Biochemist: Which surface of this DUF971 family protein from Candidatus Kryptonia does the binder cover? Here are the sequences.

Target: MLCPTKIERVNDKLKFTWNDGYESVLSLKFLRDNCPCAVCSAERDESSLIKLPVSGQYEIKEINLVGNYGIQITWGDGHNTGIYDFEYLRNLKEE

Starting 83-residue minibinder: SRDEREFLDLVRRFGELARRNPRARRFYRRFARRNPGNPAVQFVAAHINIYLRTGHPPPPPPGMAAEAAAVMREMMREWERQQ

Predicted complex (target, then binder):
């Protein structure tokens, strides 16, 4: 089962070391903009929606493991409804 | 636990419906959007999403199995009433 062996905060990014030896780096902004929760997904689908910045929205307050399959990120604005499963994280590409 | 087994079963059953029924997919997403401050509802929606991507219902967060199962039952009853 594919999963990270290490998750490190490096400045404004998270670095994932995976159990197959792969490493990926994703910015906090990218992770927040790609939060998989139902509300965030719906907002991305509404192309006419203008989103105003919220203080702390790109800051991590807490990261919790969810079972053996993902993480829940609590953001500085209190948003914590996204579960980033490991397959989703592995396939995220921030070019 | 019994609540965990029930939760996983309900996620699998609803997830299979949502796999083939676009109205069911829109329904659970709308159900979650209407309850943004309810963590159990958000976890239920996230677990259905994971099931649809992976084919496997993930276990509920520790200590939330009973509440998550109850939310699943409530949501599925609402779906059935709208049919």
């Amino acid at each position: 089962m594919l999963c990270p062996t290490k998750i490190e905060r490096v400045n404004d990014k998270l670095k994932f070391t995976w159990n197959d030896g792969y490493e990926s780096v994703l910015s906090l902004k990218f992770l927040r903009d790609n939060c998989p929760c139902a509300v965030c997904s719906a907002e991305r689908d509404e192309s006419s929606l203008i989103k105003l910045p919220v203080s702390g929205q790109y800051e991590i307050k807490e990261i919790n493991l969810v079972g053996n399959y993902g993480i829940q990120i609590t953001w500085g604005d209190g948003h914590n409804t996204g579960i980033y499963d490991f397959e989703y994280l592995r396939n995220l590409k921030e070019e | 636990s019994r609540d965990e087994r029930e939760f996983l079963d309900l996620v699998r059953r609803f997830g299979e419906l949502a796999r083939r029924n676009p109205r069911a997919r829109r329904f659970y997403r709308r159900f979650a959007r209407r309850n943004p401050g309810n963590p159990a509802v958000q976890f239920v929606a996230a677990h259905i999403n994971i099931y649809l991507r992976t084919g496997h219902p993930p276990p509920p967060p520790p200590g939330m199995a009973a509440e998550a199962a109850a939310v699943m039952r409530e949501m599925m009853r609402e779906w059935e009433r709208q049919q």

Structural biologist: The site spans a helical stretch around target A38, strand residues V66 and Y69, and a loop and helix from T81 to Y88. All structures and binding outcomes here are computed from models, not measured. The starting design has no reliable pose.

Biochemist: Should the binder variant R33Q/A46P/P61L be considered a downgrade from the start?

Structural biologist: Yes, a predicted downgrade. Neither design docks convincingly, so contacts cannot explain it, though proline at 46 may disrupt the binder's third helix.

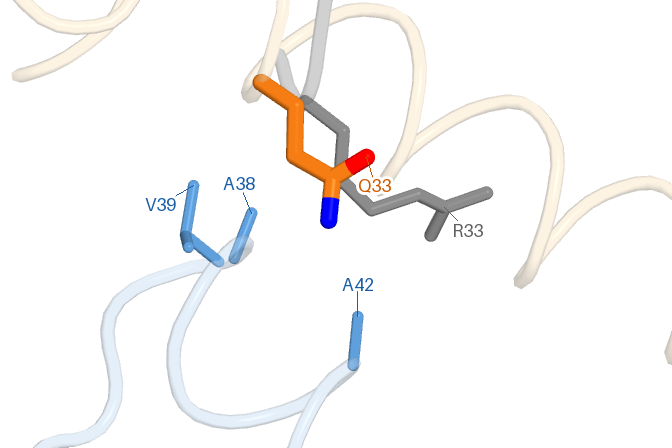
R33Q near target A38, V39 and A42, with the old side chain gray, the new one orange and target residues blue. In every panel, a dashed line is a polar contact in that particular model; the discussion ignores those that don't recur across predictions.

Biochemist: Estimate whether R33H/R53H/P58G improves, impairs or maintains binding.

Structural biologist: Likely impairs. Two helical arginines and a loop proline go together, and with the pose still uncertain, I cannot single out a cause.

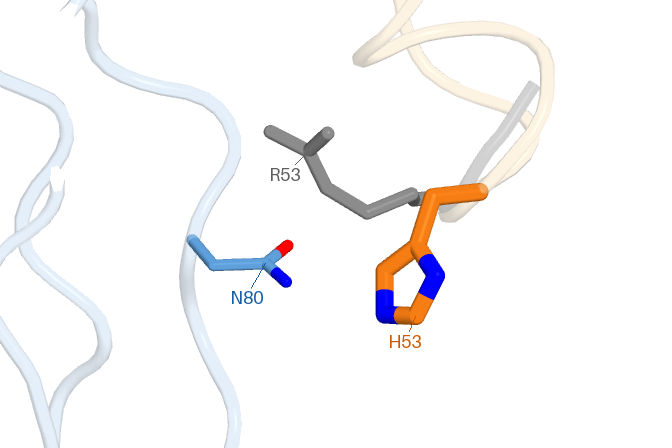
R53H near target N80, with the old binder laid onto the new pose.

Biochemist: Which direction does binding move with A32G/F43W/R53Y?

Structural biologist: Downward, in the prediction. Again there is no dependable complex to interpret, and the starting design remains the running best.

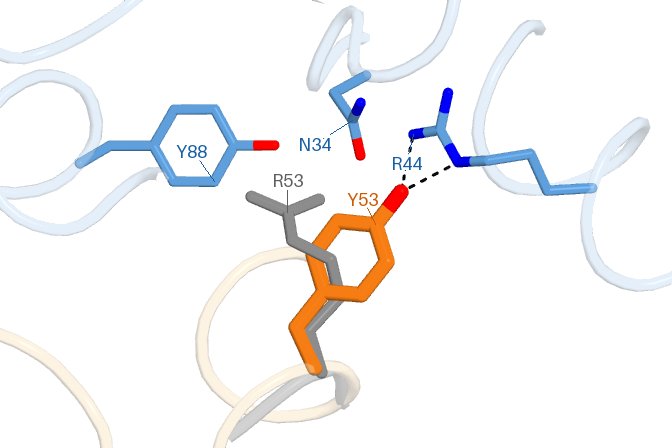
R53Y near target N34, R44 and Y88, with the old binder laid onto the new pose.

Biochemist: Is P36R/N49Q/E67G a downgrade from the running best?

Structural biologist: No, a predicted upgrade, and a credible pose emerges. Binder Q49, in the third helix, hydrogen-bonds to target S41 and the backbone of target P36, perhaps because glutamine reaches farther than asparagine. In a binder loop, R36 grazes target V39 and E43, while G67, in the fourth helix, makes no lasting contact. Credit cannot be divided, and all three carry forward.

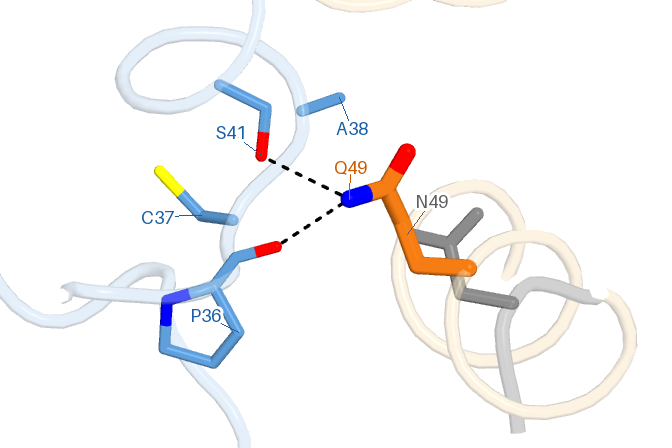
N49Q with target P36, C37, A38 and S41.

Biochemist: Does A32Y improve, impair or maintain binding?

Structural biologist: Likely impairs. The alanine, in the binder's second helix, just brushes target A38, and with tyrosine the pose becomes uncertain. The ring may simply not fit there.

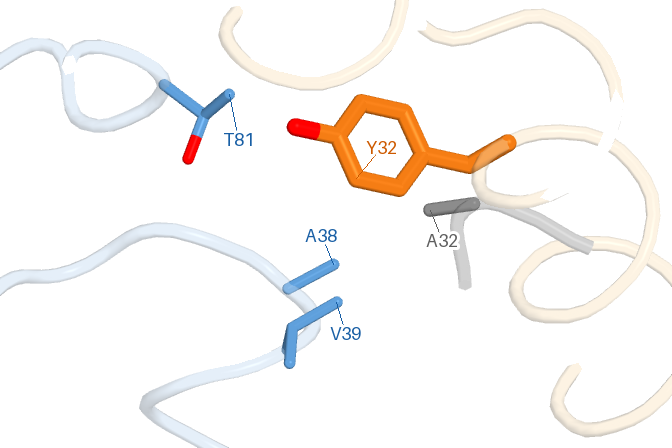
A32Y with target A38, V39 and T81.

Biochemist: Which way does binding move with R33N?

Structural biologist: Nowhere; it is predicted to stay about flat. The arginine, also in the second helix, only skims target V39, A42 and E46. Asparagine rests against V39, and binder F43 gains contact with target V66, without a clear net benefit. R33 stays.

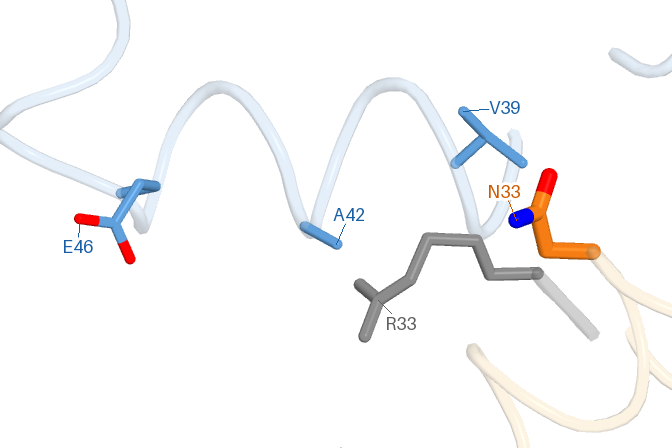
R33N with target V39, A42 and E46.

Biochemist: Should we consider H56R a downgrade?

Structural biologist: No, an upgrade in the model. This loop histidine has no persistent contact, whereas the longer, positively charged arginine forms a salt bridge with target E87. Binder R33 also gains one with target E46. Matching these acidic residues plausibly explains the gain, and H56R joins the running best.

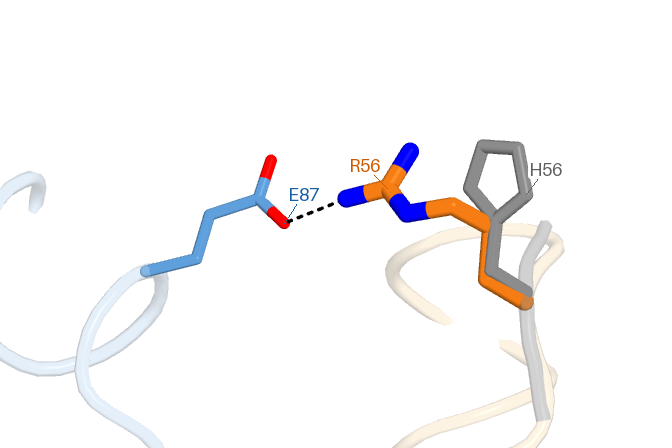
H56R with target E87.

Biochemist: What is your estimate for A45G: improved, impaired or maintained binding?

Structural biologist: Likely impaired. The third-helix alanine lightly touches target A38, and glycine loses that contact. Binder Y28 and R29 settle against A38, and binder R33 against target V39, but the salt bridge that binder R36 makes with target E43 in the running best disappears. That loss, or a floppier helix, may outweigh the added packing.

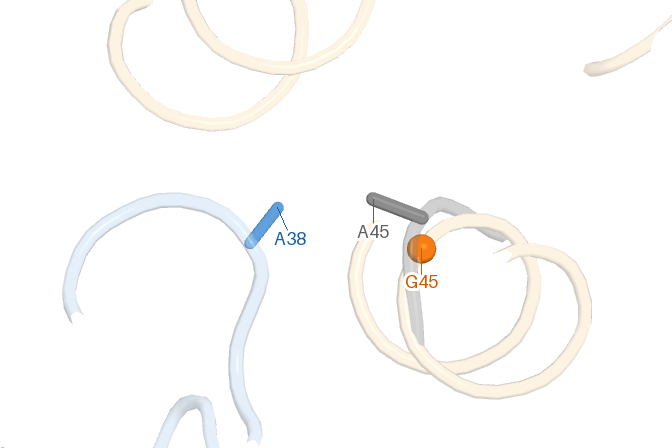
A45G with target A38.

Biochemist: Where does R29N/E80R/Q82E take binding?

Structural biologist: Sharply downward in the prediction, leaving no trustworthy pose. Binder R29, in the second helix, lies against target A42 and pairs with target D45, a salt bridge neutral asparagine cannot make. Binder E80 and Q82, in the fourth helix, have no stable contacts, so I suspect R29N, though it is not isolated.

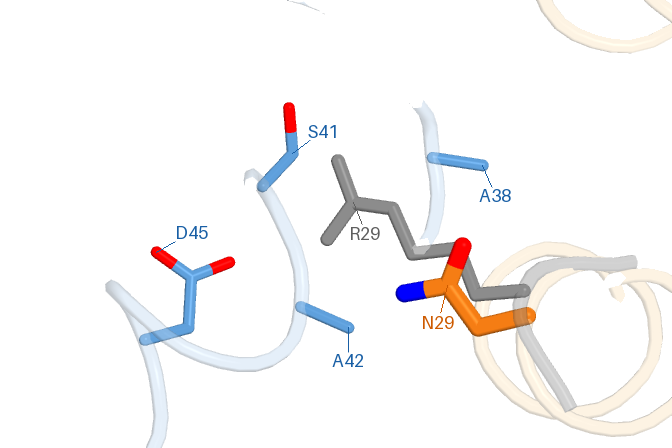
R29N with target A38, S41, A42 and D45, the variant laid onto the earlier design's pose.

Biochemist: Would A32R be a downgrade from the running best?

Structural biologist: Yes, a large predicted downgrade. The alanine sits at the edge of target A38 and V39, and with arginine the binder no longer docks reliably. Together with the tyrosine result, this suggests little room for a large side chain, aromatic or charged.

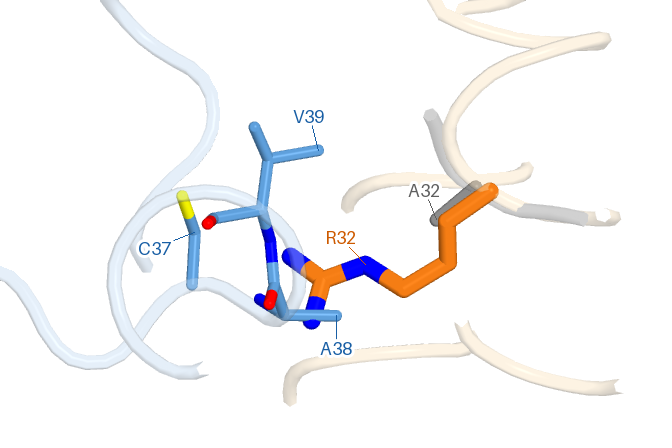
A32R with target C37, A38 and V39, the variant laid onto the earlier design's pose.

Biochemist: Estimate whether A32V/Q49F/R53N improves, impairs or maintains binding.

Structural biologist: Likely impairs, severely, and the pose becomes doubtful. Binder Q49 packs against target A38 besides making its hydrogen bonds, which phenylalanine's ring cannot reproduce. Binder R53, in the same helix, forms a salt bridge with target D85 and leans on target Y88; asparagine lacks its charge and reach. Valine also adds bulk at binder position 32. Any of these could contribute.

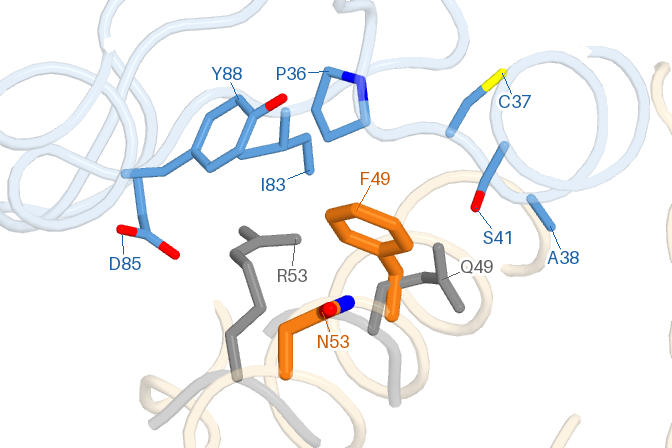
Q49F and R53N with target P36, C37, A38, S41, I83, D85 and Y88.

Biochemist: Which direction does binding move with A45F/R53V/P58H?

Structural biologist: Steeply downward, as modelled, with no convincing pose. Phenylalanine may crowd target A38, which binder A45 just reaches. Valine cannot keep the arginine's bridge to target D85, and histidine replaces a binder loop proline that lies against target Y69. Their effects cannot be separated.

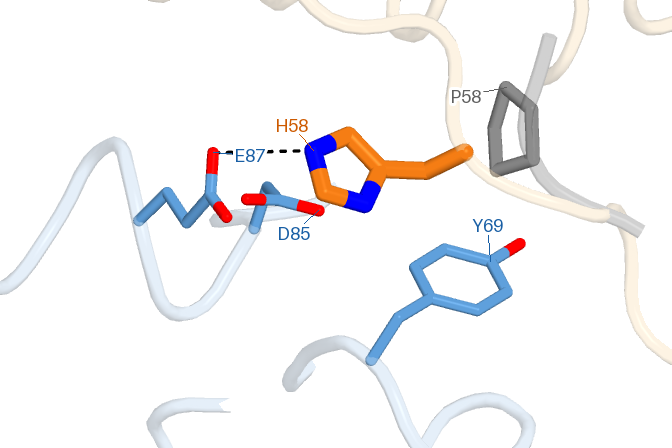
P58H with target Y69, D85 and E87.

Biochemist: Should Q42L/F43M/I50F count as a downgrade?

Structural biologist: Yes, a major predicted downgrade. All three lie in the binder's third helix: Q42 packs against target T81, F43 against target I83, and I50 against both I83 and target D85. The variant has no dependable pose. Every new side chain is hydrophobic, so shape probably matters here beyond greasiness.

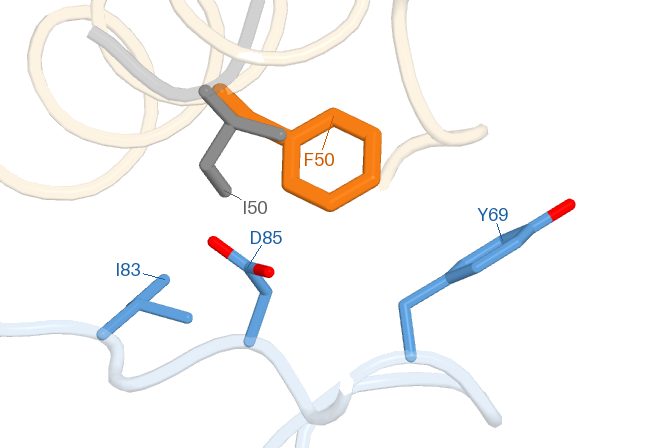
I50F with target Y69, I83 and D85.

Biochemist: Does A46G improve, impair or maintain binding?

Structural biologist: Likely impairs. The binder alanine's methyl group nestles against target I83, which glycine hardly reaches. The salt bridges from binder R33 to target E46 and from binder R36 to target E43 also disappear. That small group may help seat the third helix, and with it the wider interface.

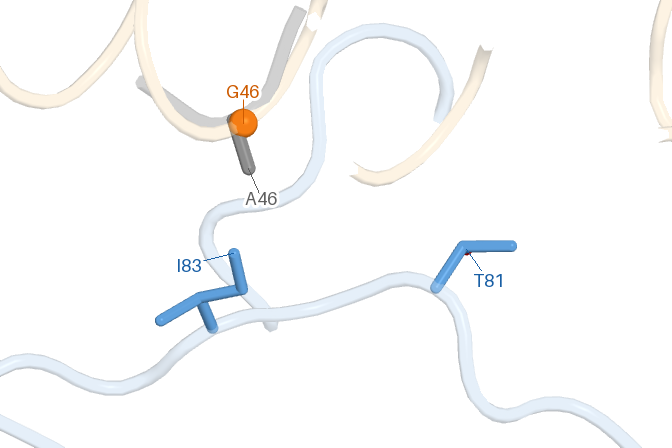
A46G with target T81 and I83.

Biochemist: And which way does binding go with I50W?

Structural biologist: Far downward, by prediction. Isoleucine fits against target I83 and D85, while tryptophan leaves no reliable pose. This replacement comes alone, so the loss belongs to position 50. An aromatic ring is probably too bulky there, which would also fit the variant containing I50F.

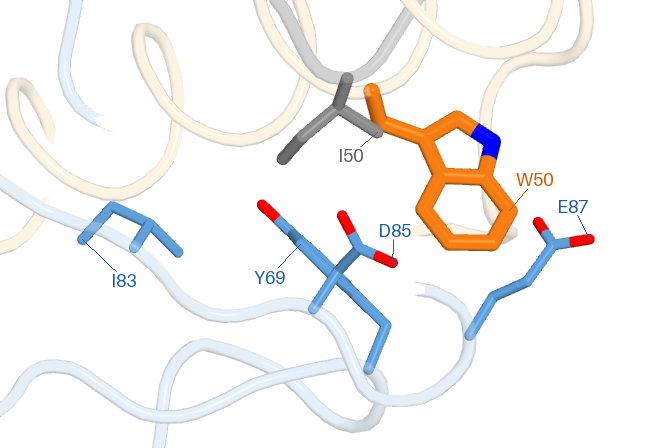
I50W with target Y69, I83, D85 and E87.

Biochemist: Is Y28F a downgrade from the running best?

Structural biologist: No, a large predicted upgrade, and it is kept. The second-helix tyrosine only grazes target A38, whereas phenylalanine packs against it. Dropping the hydroxyl may let the ring settle on this nonpolar spot without burying a polar group. Binder P59 loses its packing and backbone hydrogen bond to target Y69, so the contacts only partly explain the size of the gain.

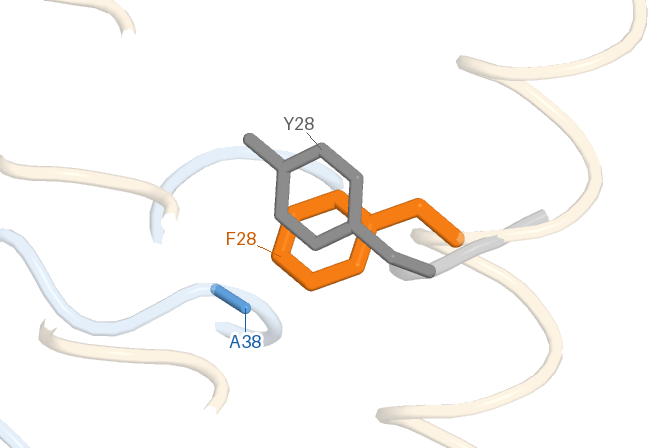
Y28F with target A38.

Biochemist: Which design comes out best overall?

Structural biologist: The one carrying Y28F/P36R/N49Q/H56R/E67G. It is predicted to bind far better than the start, with a confidently modelled interface.

Final sequence: SRDEREFLDLVRRFGELARRNPRARRFFRRFARRNRGNPAVQFVAAHIQIYLRTGRPPPPPPGMAAGAAAVMREMMREWERQQ

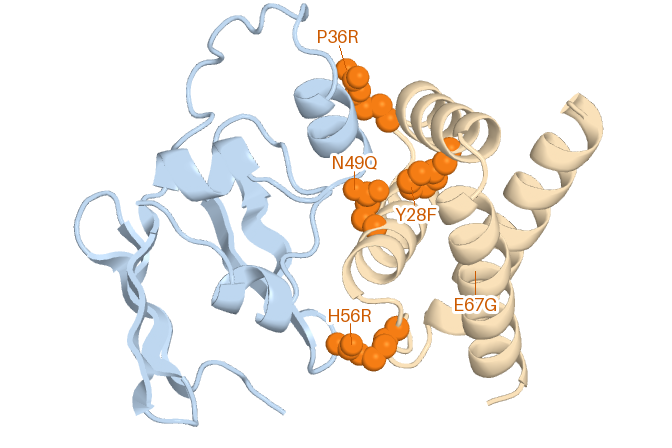
The whole final complex, with the target pale blue, the binder pale orange and the side chains that differ from the start as orange spheres.

Biochemist: So what does this target want from a binder?

Structural biologist: The predictions favor closely fitted packing bordered by positive charge. Around target A38, they favor phenylalanine at binder position 28 and glutamine at 49, which hydrogen-bonds to target S41 and the P36 backbone. Binder F43, A46 and I50 cover target I83, and binder Q42 rests on target T81. Target Y69 takes a hydrogen bond from binder H47 and packing from binder P58.

Binder arginines 29, 33, 36, 53 and 56 pair with target D45, E46, E43, D85 and E87, respectively. Of these, only R56 is shown to help by a single replacement, and asparagine does about as well at 33 before R56 is present.

The predictions argue against large side chains at binder position 32, tryptophan and probably other aromatics at 50, and glycine at 45 or 46. They also favor keeping R29, Q49 and R53, though that evidence comes from variants with several replacements.